User: The target is a STAS domain-containing protein from Planctomycetota.

Target sequence: MGIRLFSEDILMIDLPPQPQQSDEFETLNTMLGDTVDCDVVMNFSSVEMLTSESICGLLILAKLLGGAGHELVLCGLPPAINDIFVRTGLLSVFTFADTQAEALARVQGDEVSCTGA

Starting nanobody, numbered sequentially along the chain like the target: QVQLQESGGGLVQAGGSLRLSCAASGNIDSIKLMGWYRQAPGKEREFVAGIMRSGVTFYADSVKGRFTISRDNAKNTVYLQMNSLKPEDTAVYYCAVFVDSELGPEGFLEYWGQGTQVTVSS

Predicted starting complex, target first:
């Protein structure tokens, strides 16, 4: 329910609240593990809690996408969740946008793939 | 409940190498992620390298190809091998661990070492 295609080249993800986050990351890794051909925008607006396991899932996803030449943009972070990235020193590791619309604009503007349509 | 002991910092000339160590003790079974961070004077603390319990590693772009993080599970110790050091690598290097806990904000606690100074002279 939280994963949808915005276009052929962009996957939109609404990250669920805990405890469903681990299952969501596992699903994503399975879906993307063989062929990574899209950028990902991940919306945190429903997230109340972010565990170390969820942070690891994000790092794995970012590594997978980056290795394939694709971008991960995190958006809609509530202030308390943003503070986790500040406290862990991981703000520079990920790409952020304030809103889903801004995240989409960033991904569409930074997309240099061969997609002509 | 987690104690971290850092070692291996020092003064080294540009192009040289250092190996940092971080030994973890206490309630170590809850640790999912260990990492190295650094803070230069007047700058924000930045991520350097991390290693998950599974052995998966990840690095900041500024250190890829020069630094290698590894772990020794028997000693509960994480290492940062730093090669081809540059003056801009000069900073206090911190080891950190991250654990899930209902006692922390948003179910999350971090533990930090005291830091070890790395100084790279030109």
């Amino acid at each position: 329910m939280g994963i949808r295609l915005f276009s052929e080249d962009i996957l939109m993800i609404d990250l669920p609240p805990q405890p469903q986050q681990s299952d969501e990351f596992e699903t994503l890794n399975t879906m993307l593990g063989d062929t990574v051909d899209c950028d990902v925008v991940m919306n945190f607006s429903s997230v109340e809690m972010l565990t170390s396991e969820s942070i690891c899932g994000l790092l794995i996803l970012a590594k997978l996408l980056g290795g394939a030449g694709h971008e991960l943009v995190l958006c809609g972070l509530p202030p308390a969740i943003n503070d986790i990235f500040v406290r862990t020193g991981l703000l520079s590791v990920f790409t952020f946008a304030d809103t889903q619309a801004e995240a989409l604009a960033r991904v569409q503007g930074d997309e240099v793939s061969c997609t002509g349509a | 409940q987690v104690q971290l002991q850092e070692s291996g910092g020092g003064l080294v000339q540009a192009g040289g190498s250092l190996r940092l160590s971080c030994a973890a003790s206490g309630n170590i079974d809850s640790i999912k992620l260990m990492g190295w961070y650094r803070q230069a004077p007047g700058k924000e603390r930045e991520f350097v390298a991390g290693i998950m319990r599974s052995g998966v590693t990840f690095y900041a772009d500024s250190v890829k190809g020069r630094f290698t993080i590894s772990r020794d599970n028997a000693k509960n110790t994480v290492y940062l091998q730093m090669n081809s050091l540059k003056p801009e690598d000069t900073a206090v290097y911190y080891c950190a661990v991250f654990v899930d806990s209902e006692l922390g904000p948003e179910g999350f606690l971090e533990y930090w070492g005291q830091g070890t100074q790395v100084t790279v002279s030109s």

Expert: Every structure and every effect on binding here is computed from a prediction of the interface, not measured.

User: Binder D100 touches target T51 and hydrogen-bonds to S52, close to the like-charged E53, while binder E110 forms a salt bridge with target R87. Would you expect D100Y with E110D to destabilise the complex?

Expert: Yes, the complex is predicted to be much less stable, and no reliable pose emerges. Tyrosine may be too bulky beside target S52, and the shorter aspartate may not reach R87. The starting design remains the template, the best design so far, on which each variant is built.

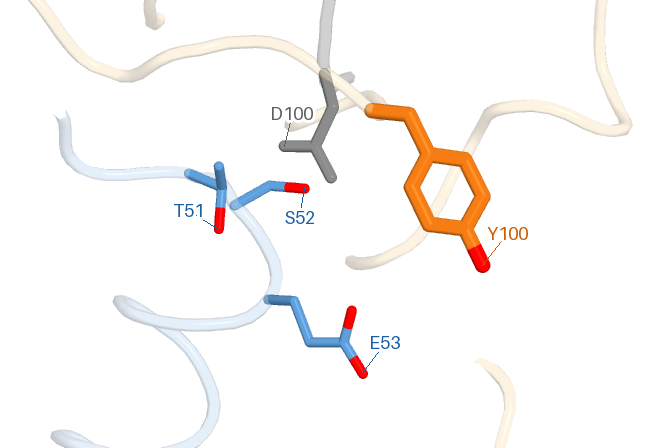
D100Y laid onto the earlier pose near target T51, S52 and E53, with the old side chain gray, the new one orange and target residues blue. Here and below, any dashes link polar atoms that lie close in one sampled model; only those that persist from model to model count as bonds in the text.

User: Also in CDR3, E106 rests on target I84, and F108 on target S52, I55, I84 and T88. Is the binder improved by D100N, E106L and F108E?

Expert: It appears not; predicted binding worsens. The pose is uncertain, though a charge at 108 plausibly suits that largely nonpolar patch poorly. The other replacements may share the blame.

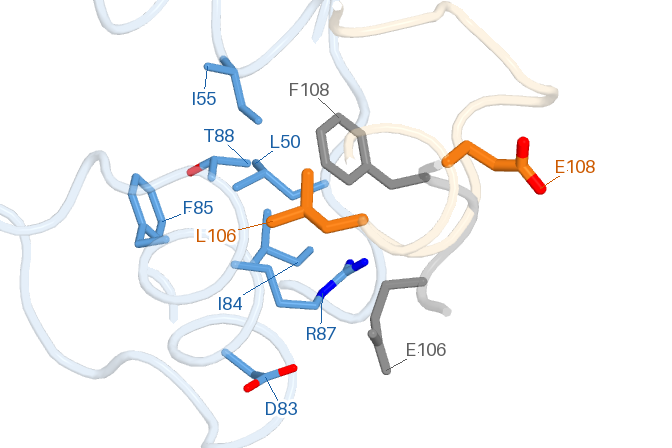
E106L and F108E laid onto the earlier pose, with target residues including I55, I84, R87 and T88.

User: M52 in CDR2 lies against target C56 and I60. Is a variant with M52F and D100S predicted to give tighter binding, and so worth synthesizing?

Expert: No, it is predicted to bind worse. With no dependable pose, I can only suggest that the rigid ring crowds the target helix, or that serine cannot reproduce the hydrogen bonding of binder D100.

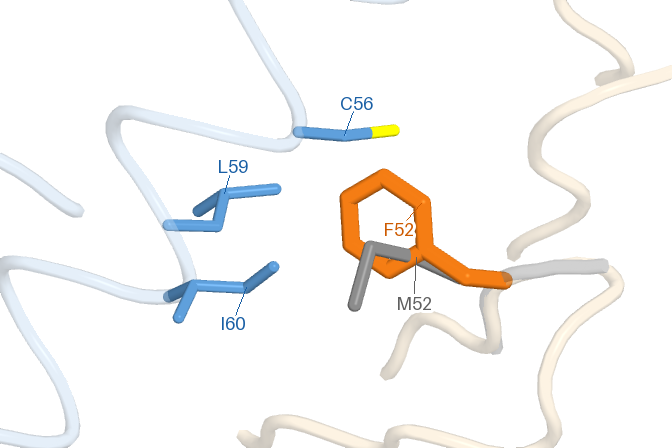
M52F laid onto the earlier pose beside target C56, L59 and I60.

User: In CDR3, F98 touches target T88, and L109 has no steady contact. Do M52I, F98L and L109M bring stronger predicted binding than the template's?

Expert: Yes, stronger binding is predicted, and this becomes the template. In a shifted pose, binder I52 reaches target L59 as well as C56 and I60. Binder L98 meets target S52, M109 grazes target T88, and S101 bonds backbone to backbone with target S52. Branched aliphatic side chains may fit the helix better, but no single replacement can be credited.

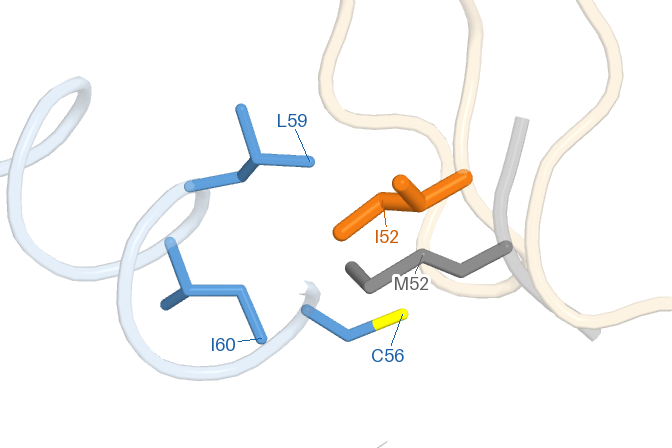
M52I beside target C56, L59 and I60.

User: Take I52 on that helix and S101, bonded to target S52. Comment on whether I52L with S101D favours or disfavours binding.

Expert: The pair disfavours binding in the prediction. The pose moves, binder L52 keeps target C56 and I60 but loses L59, and binder D101 makes no lasting contact. Leucine's different branching may fit less well, and another acid near target E53 may unsettle the loop.

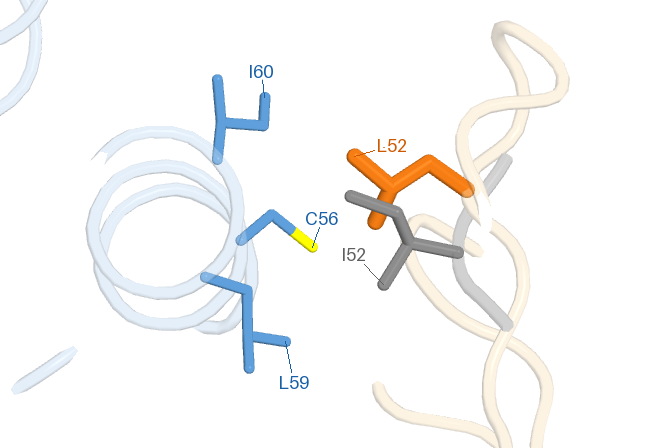
I52L beside target C56, L59 and I60.

User: Binder S54 only brushes target I60, and L98 rests on target S52. Rate I52L, S54P and L98A together: helps, hurts, or neutral?

Expert: Hurts, by a large predicted margin, and the binder cannot be placed with confidence. Alanine probably leaves a gap at 98, while proline could distort CDR2.

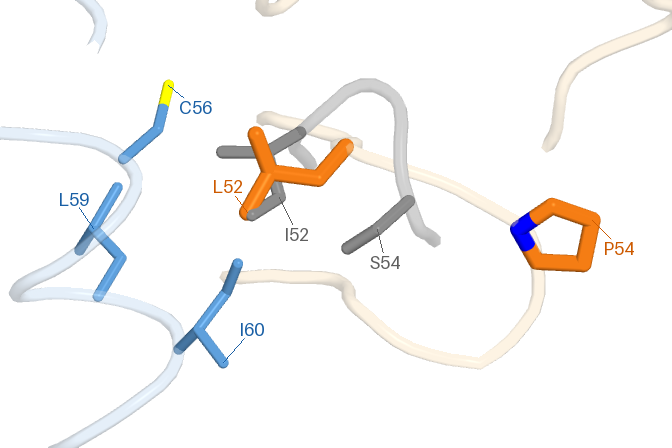
I52L and S54P near target C56, L59 and I60.

User: L103 in CDR3 pairs its backbone with target L50 and nestles among L50, T51, I55 and I84. Would you expect L103Y to destabilise the complex?

Expert: Yes, the complex is likely destabilised. The modelled pose changes and Y103 has no steady hold on the target. The larger, polar-tipped ring probably cannot occupy the hollow that takes leucine.

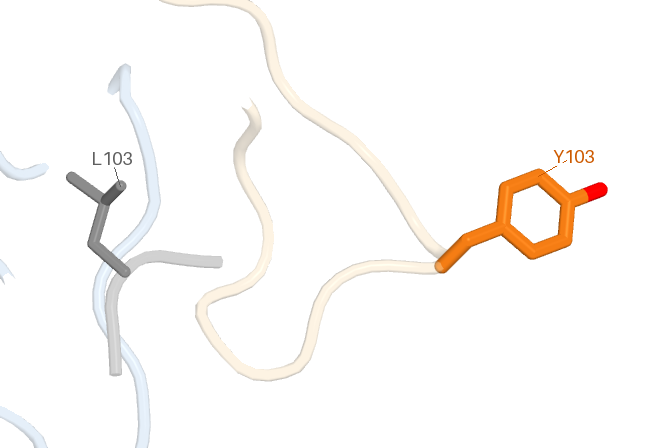
L103Y with the old binder laid onto the new pose and no target residue near enough to draw.

User: Next door, binder E102 touches target M49. Is the binder improved by I52V, E102L and L103M?

Expert: It appears not; modelled binding worsens. The binder shifts, neither L102 nor M103 stays in contact, and V52 misses target L59. This suggests that nonpolar character alone does not seat this stretch of CDR3, though the smaller valine may also cost something.

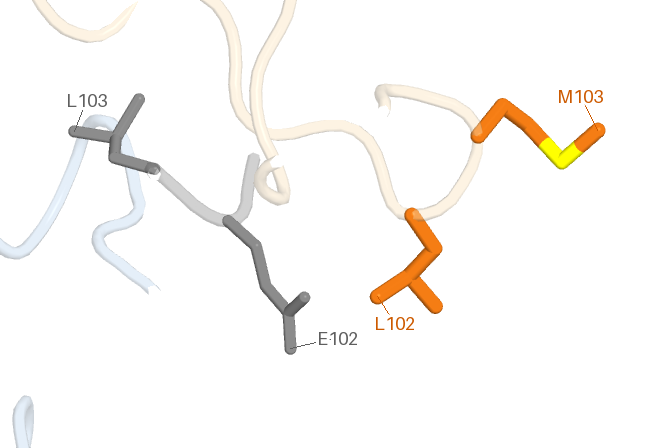
L103M and E102L with the old binder laid onto the new pose and no target residue in drawing range.

User: Binder V56 leans on target K63, S101 bonds to target S52, and F108 now just skims target R87. Is a variant with V56T, S101T and F108Y worth synthesizing?

Expert: No, it is expected to bind worse. Both threonines keep the earlier contacts, and Y108 settles against target R87. Binder F58 loses target V93, but other contacts form, so the contacts do not clearly explain the decline.

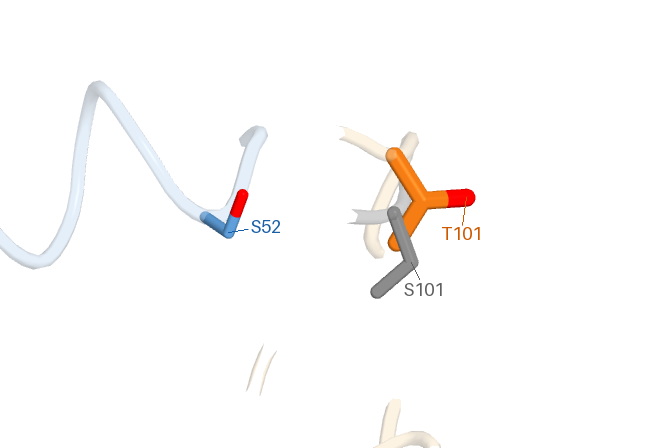
S101T beside target S52.

User: The backbone of P105 in CDR3 hydrogen-bonds to target R87. Does P105A bring stronger computed binding than the template's?

Expert: No, binding is predicted to weaken. A105 loses that bond and only grazes target M49, and binder S101 gives up part of its bonding to target S52. Proline's rigidity may help hold the loop in shape.

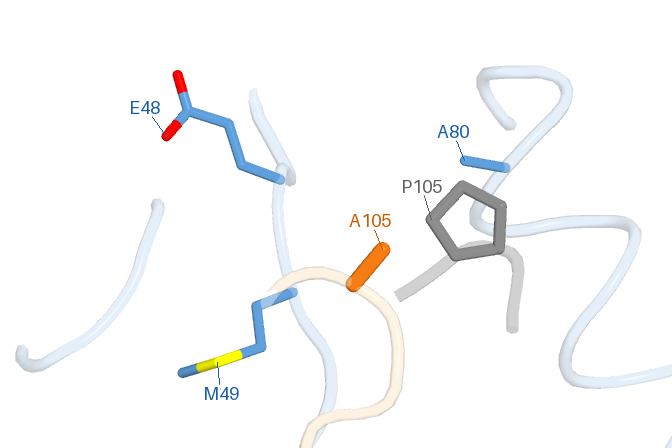
P105A with the old binder laid onto the new pose, near target E48, M49 and A80.

User: In CDR2, T57 lightly touches target K63, and F58 lies on target L59 and V93. Does T57V with F58D favour or disfavour binding?

Expert: It is expected to disfavour binding strongly, and no trustworthy pose results. The likeliest cause is trading an aromatic ring for a charge against nonpolar side chains, though T57V may contribute.

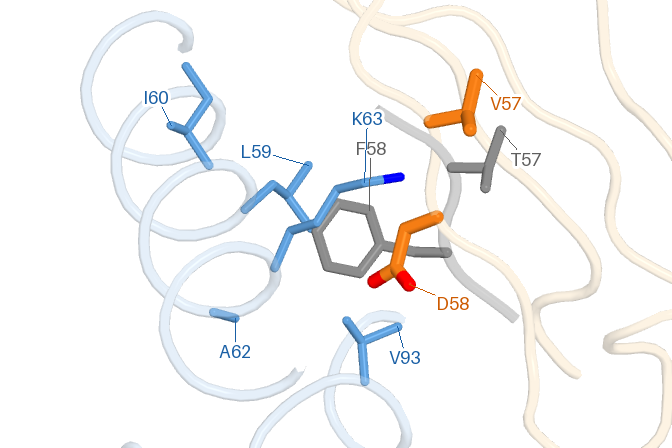
F58D and T57V with target residues including L59, I60, K63 and V93.

User: K32 in CDR1 rests against target S52, and V56 against target K63. Rate K32T with V56Q: helps, hurts, or neutral?

Expert: Helps, according to the prediction, and this variant is the new template. T32 hydrogen-bonds to target S52, while Q56 only brushes target I60 and K63. As the pose shifts, binder L33 meets target L59, and the backbone of binder T57 bonds to target K63. A short hydroxyl side chain plausibly suits the target serine better than lysine, but the replacements' effects cannot be separated.

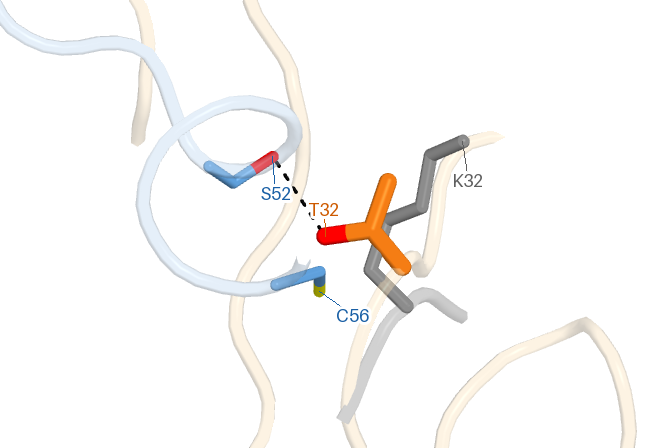
K32T beside target S52 and C56.

User: Binder L33 now sits on target L59, and L98 on target I55 and T88. Would you expect L33Q with L98I to destabilise the complex?

Expert: Yes, it is expected to be severely destabilised, leaving no clear pose. Glutamine brings a polar group to a nonpolar surface, and isoleucine branches closer to the backbone; either could spoil the fit.

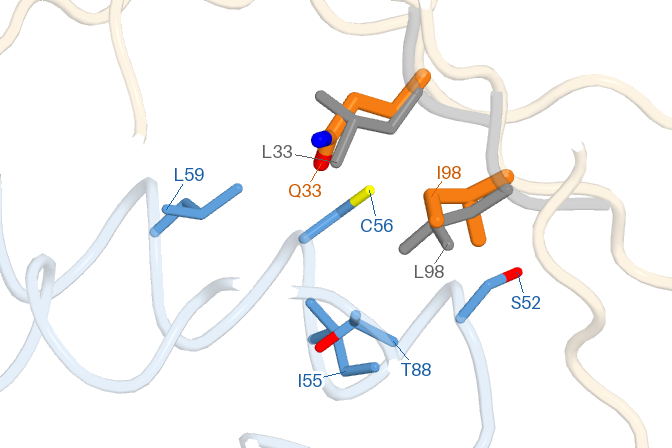
L98I and L33Q laid onto the earlier pose, with target residues including I55, C56, L59 and T88.

User: In this template, binder F108 covers target T51, S52, I55, I84 and T88. Is the binder improved by F108N?

Expert: It appears so: predicted binding improves, and the replacement joins the template. N108 merely skims target R87, while binder M109 takes over the patch that the ring covered. The surface therefore stays covered, and flexible methionine may fit it better, with asparagine comfortable at the rim.

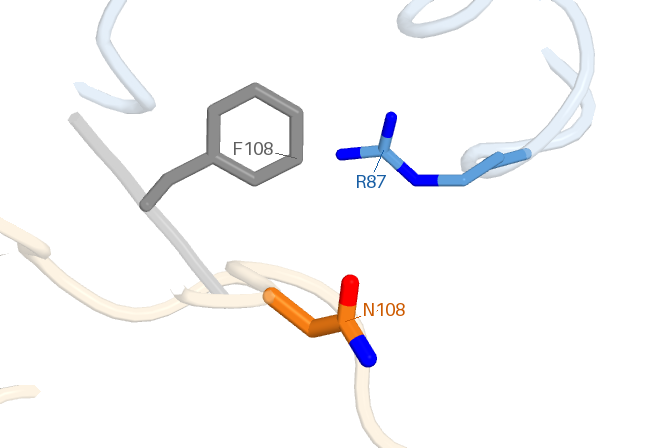
F108N with the old binder laid onto the new pose, near target R87.

User: Binder L33 now touches target C56, and F58 spans target L59, I60 and K63. Judged by its predicted binding, is a variant with L33F and F58S worth synthesizing?

Expert: Probably not; predicted binding looks about the same, so the template stays. F33 lies on target L59, which S58 scarcely reaches, and binder Q56 bonds to the backbone of target L59 and leans on K63. These gains may offset the ring lost at 58.

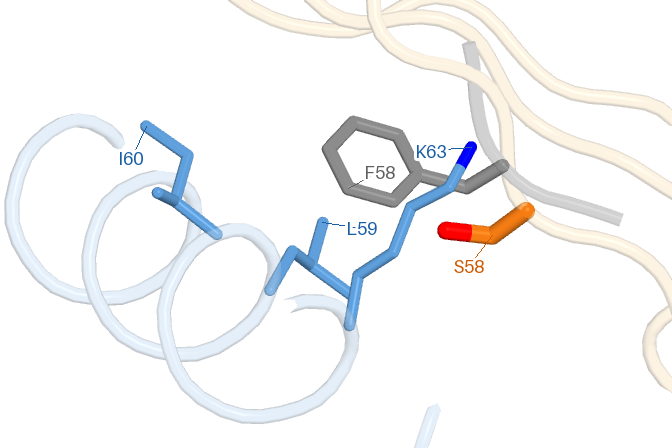
F58S beside target L59, I60 and K63.

User: Binder L98 still lies against target I55 and T88. Does L98N bring stronger modelled binding than the template's?

Expert: No, computed binding weakens sharply, with no credible pose. Asparagine is close to leucine in size but polar, so this lone replacement suggests that the site needs a hydrophobic side chain.

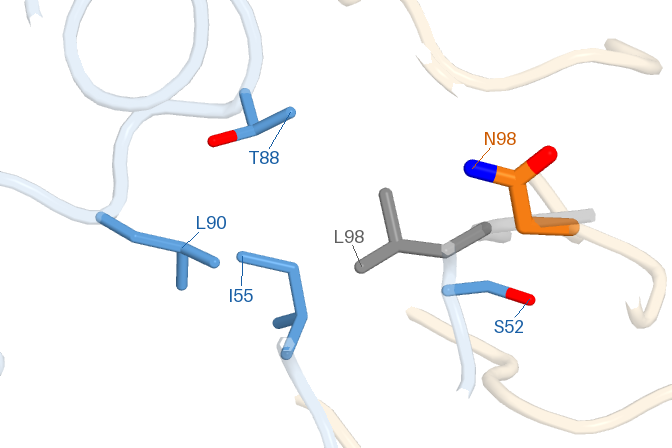
L98N among target S52, I55, T88 and L90.

User: Binder D100 still hydrogen-bonds to target S52, close to E53. Comment on whether D100R, together with L98H, favours or disfavours binding.

Expert: The pair heavily disfavours predicted binding, and the pose is unresolved. Arginine could in principle pair with target E53, but any benefit seems outweighed by its bulk, the loss of aspartate's bonding, or a polar ring at 98.

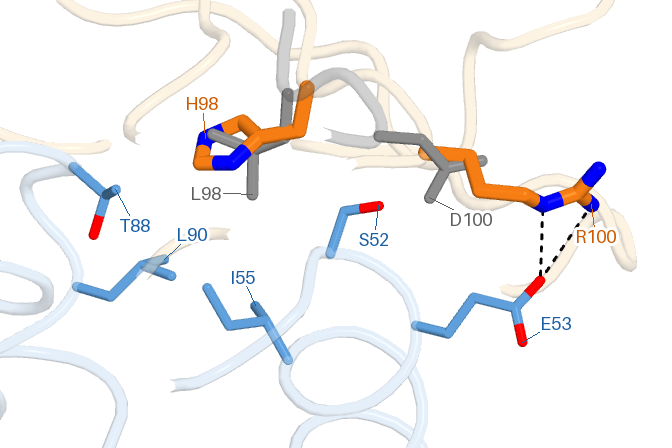
L98H and D100R with target S52, E53, I55, T88 and L90.

User: Binder I52 touches target C56 and I60, and M109 covers target T51, S52, I55, I84 and T88. Rate I52K, D100Y and M109S: helps, hurts, or neutral?

Expert: Hurts, and the predicted loss is large. No pose is reliable, but lysine probably puts a charge on a nonpolar helix face, serine may leave methionine's patch bare, and tyrosine may crowd target S52.

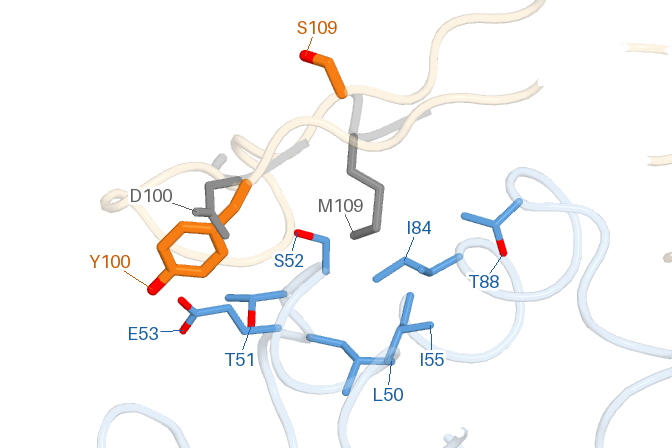
M109S and D100Y laid onto the earlier pose, with target residues including S52, E53, I55, I84 and T88.

User: Binder S101 has no steady target contact in this template. Would you expect S101G to destabilise the complex?

Expert: Yes, the complex is predicted to be destabilised. G101 gains backbone bonding to target S52, binder E102 meets target M49, and binder L103 pairs with target L50. However, binder M109 loses target T51, S52 and I55. Glycine's flexibility may let the loop rearrange, trading valuable packing for less useful contacts.

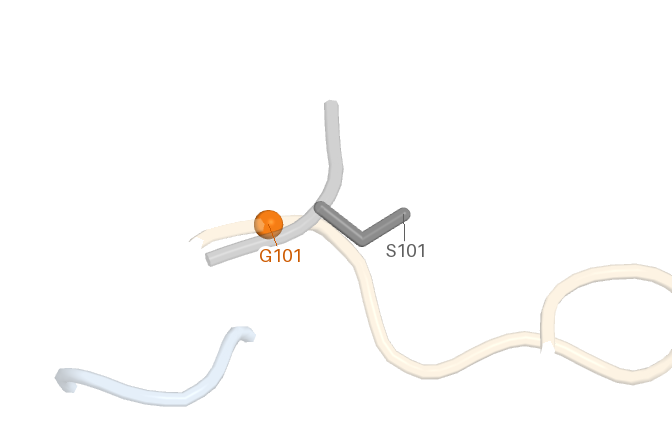
S101G, with no target residue close enough to be drawn.

User: Which design is best overall?

Expert: The template carrying K32T, M52I, V56Q, F98L, F108N and L109M. It is predicted to bind far better than the starting design, with moderate confidence in the modelled interface.

Final sequence: QVQLQESGGGLVQAGGSLRLSCAASGNIDSITLMGWYRQAPGKEREFVAGIIRSGQTFYADSVKGRFTISRDNAKNTVYLQMNSLKPEDTAVYYCAVLVDSELGPEGNMEYWGQGTQVTVSS

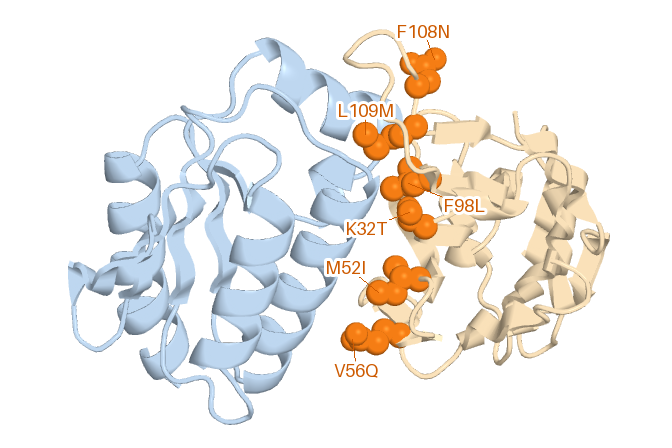
The whole final complex, with the target pale blue, the binder pale orange and side chains that differ from the start as orange spheres.

User: What does this target want from a binder?

Expert: The predictions favour well-fitted hydrophobic cover for its helices. In CDR3, L98 lies on target I55 and T88, and M109 spreads over the patch around target I55 and I84, with a small polar residue at binder 108. In CDR2, I52 meets target C56 and I60, and F58 lies on target L59, I60 and K63, although serine there is tolerated alongside L33F. Framework Y37, F47 and W112 extend the cover along target T88 to V93.

Around that core, the favoured design uses short polar side chains, T32 and D100, to hydrogen-bond to target S52. Binder R53 forms a salt bridge with target E53, and binder E110 with target R87, though no variant isolates either.

The predictions argue against a polar residue at binder 98, and against loosening CDR3 at 101 or 105. Variants that put a charge on the nonpolar patches or replace D100 also fare worse, always alongside other replacements. Above all, the predictions favour keeping the surface around target I55, I84 and T88 covered, since new hydrogen bonds may not repay the loss of that packing.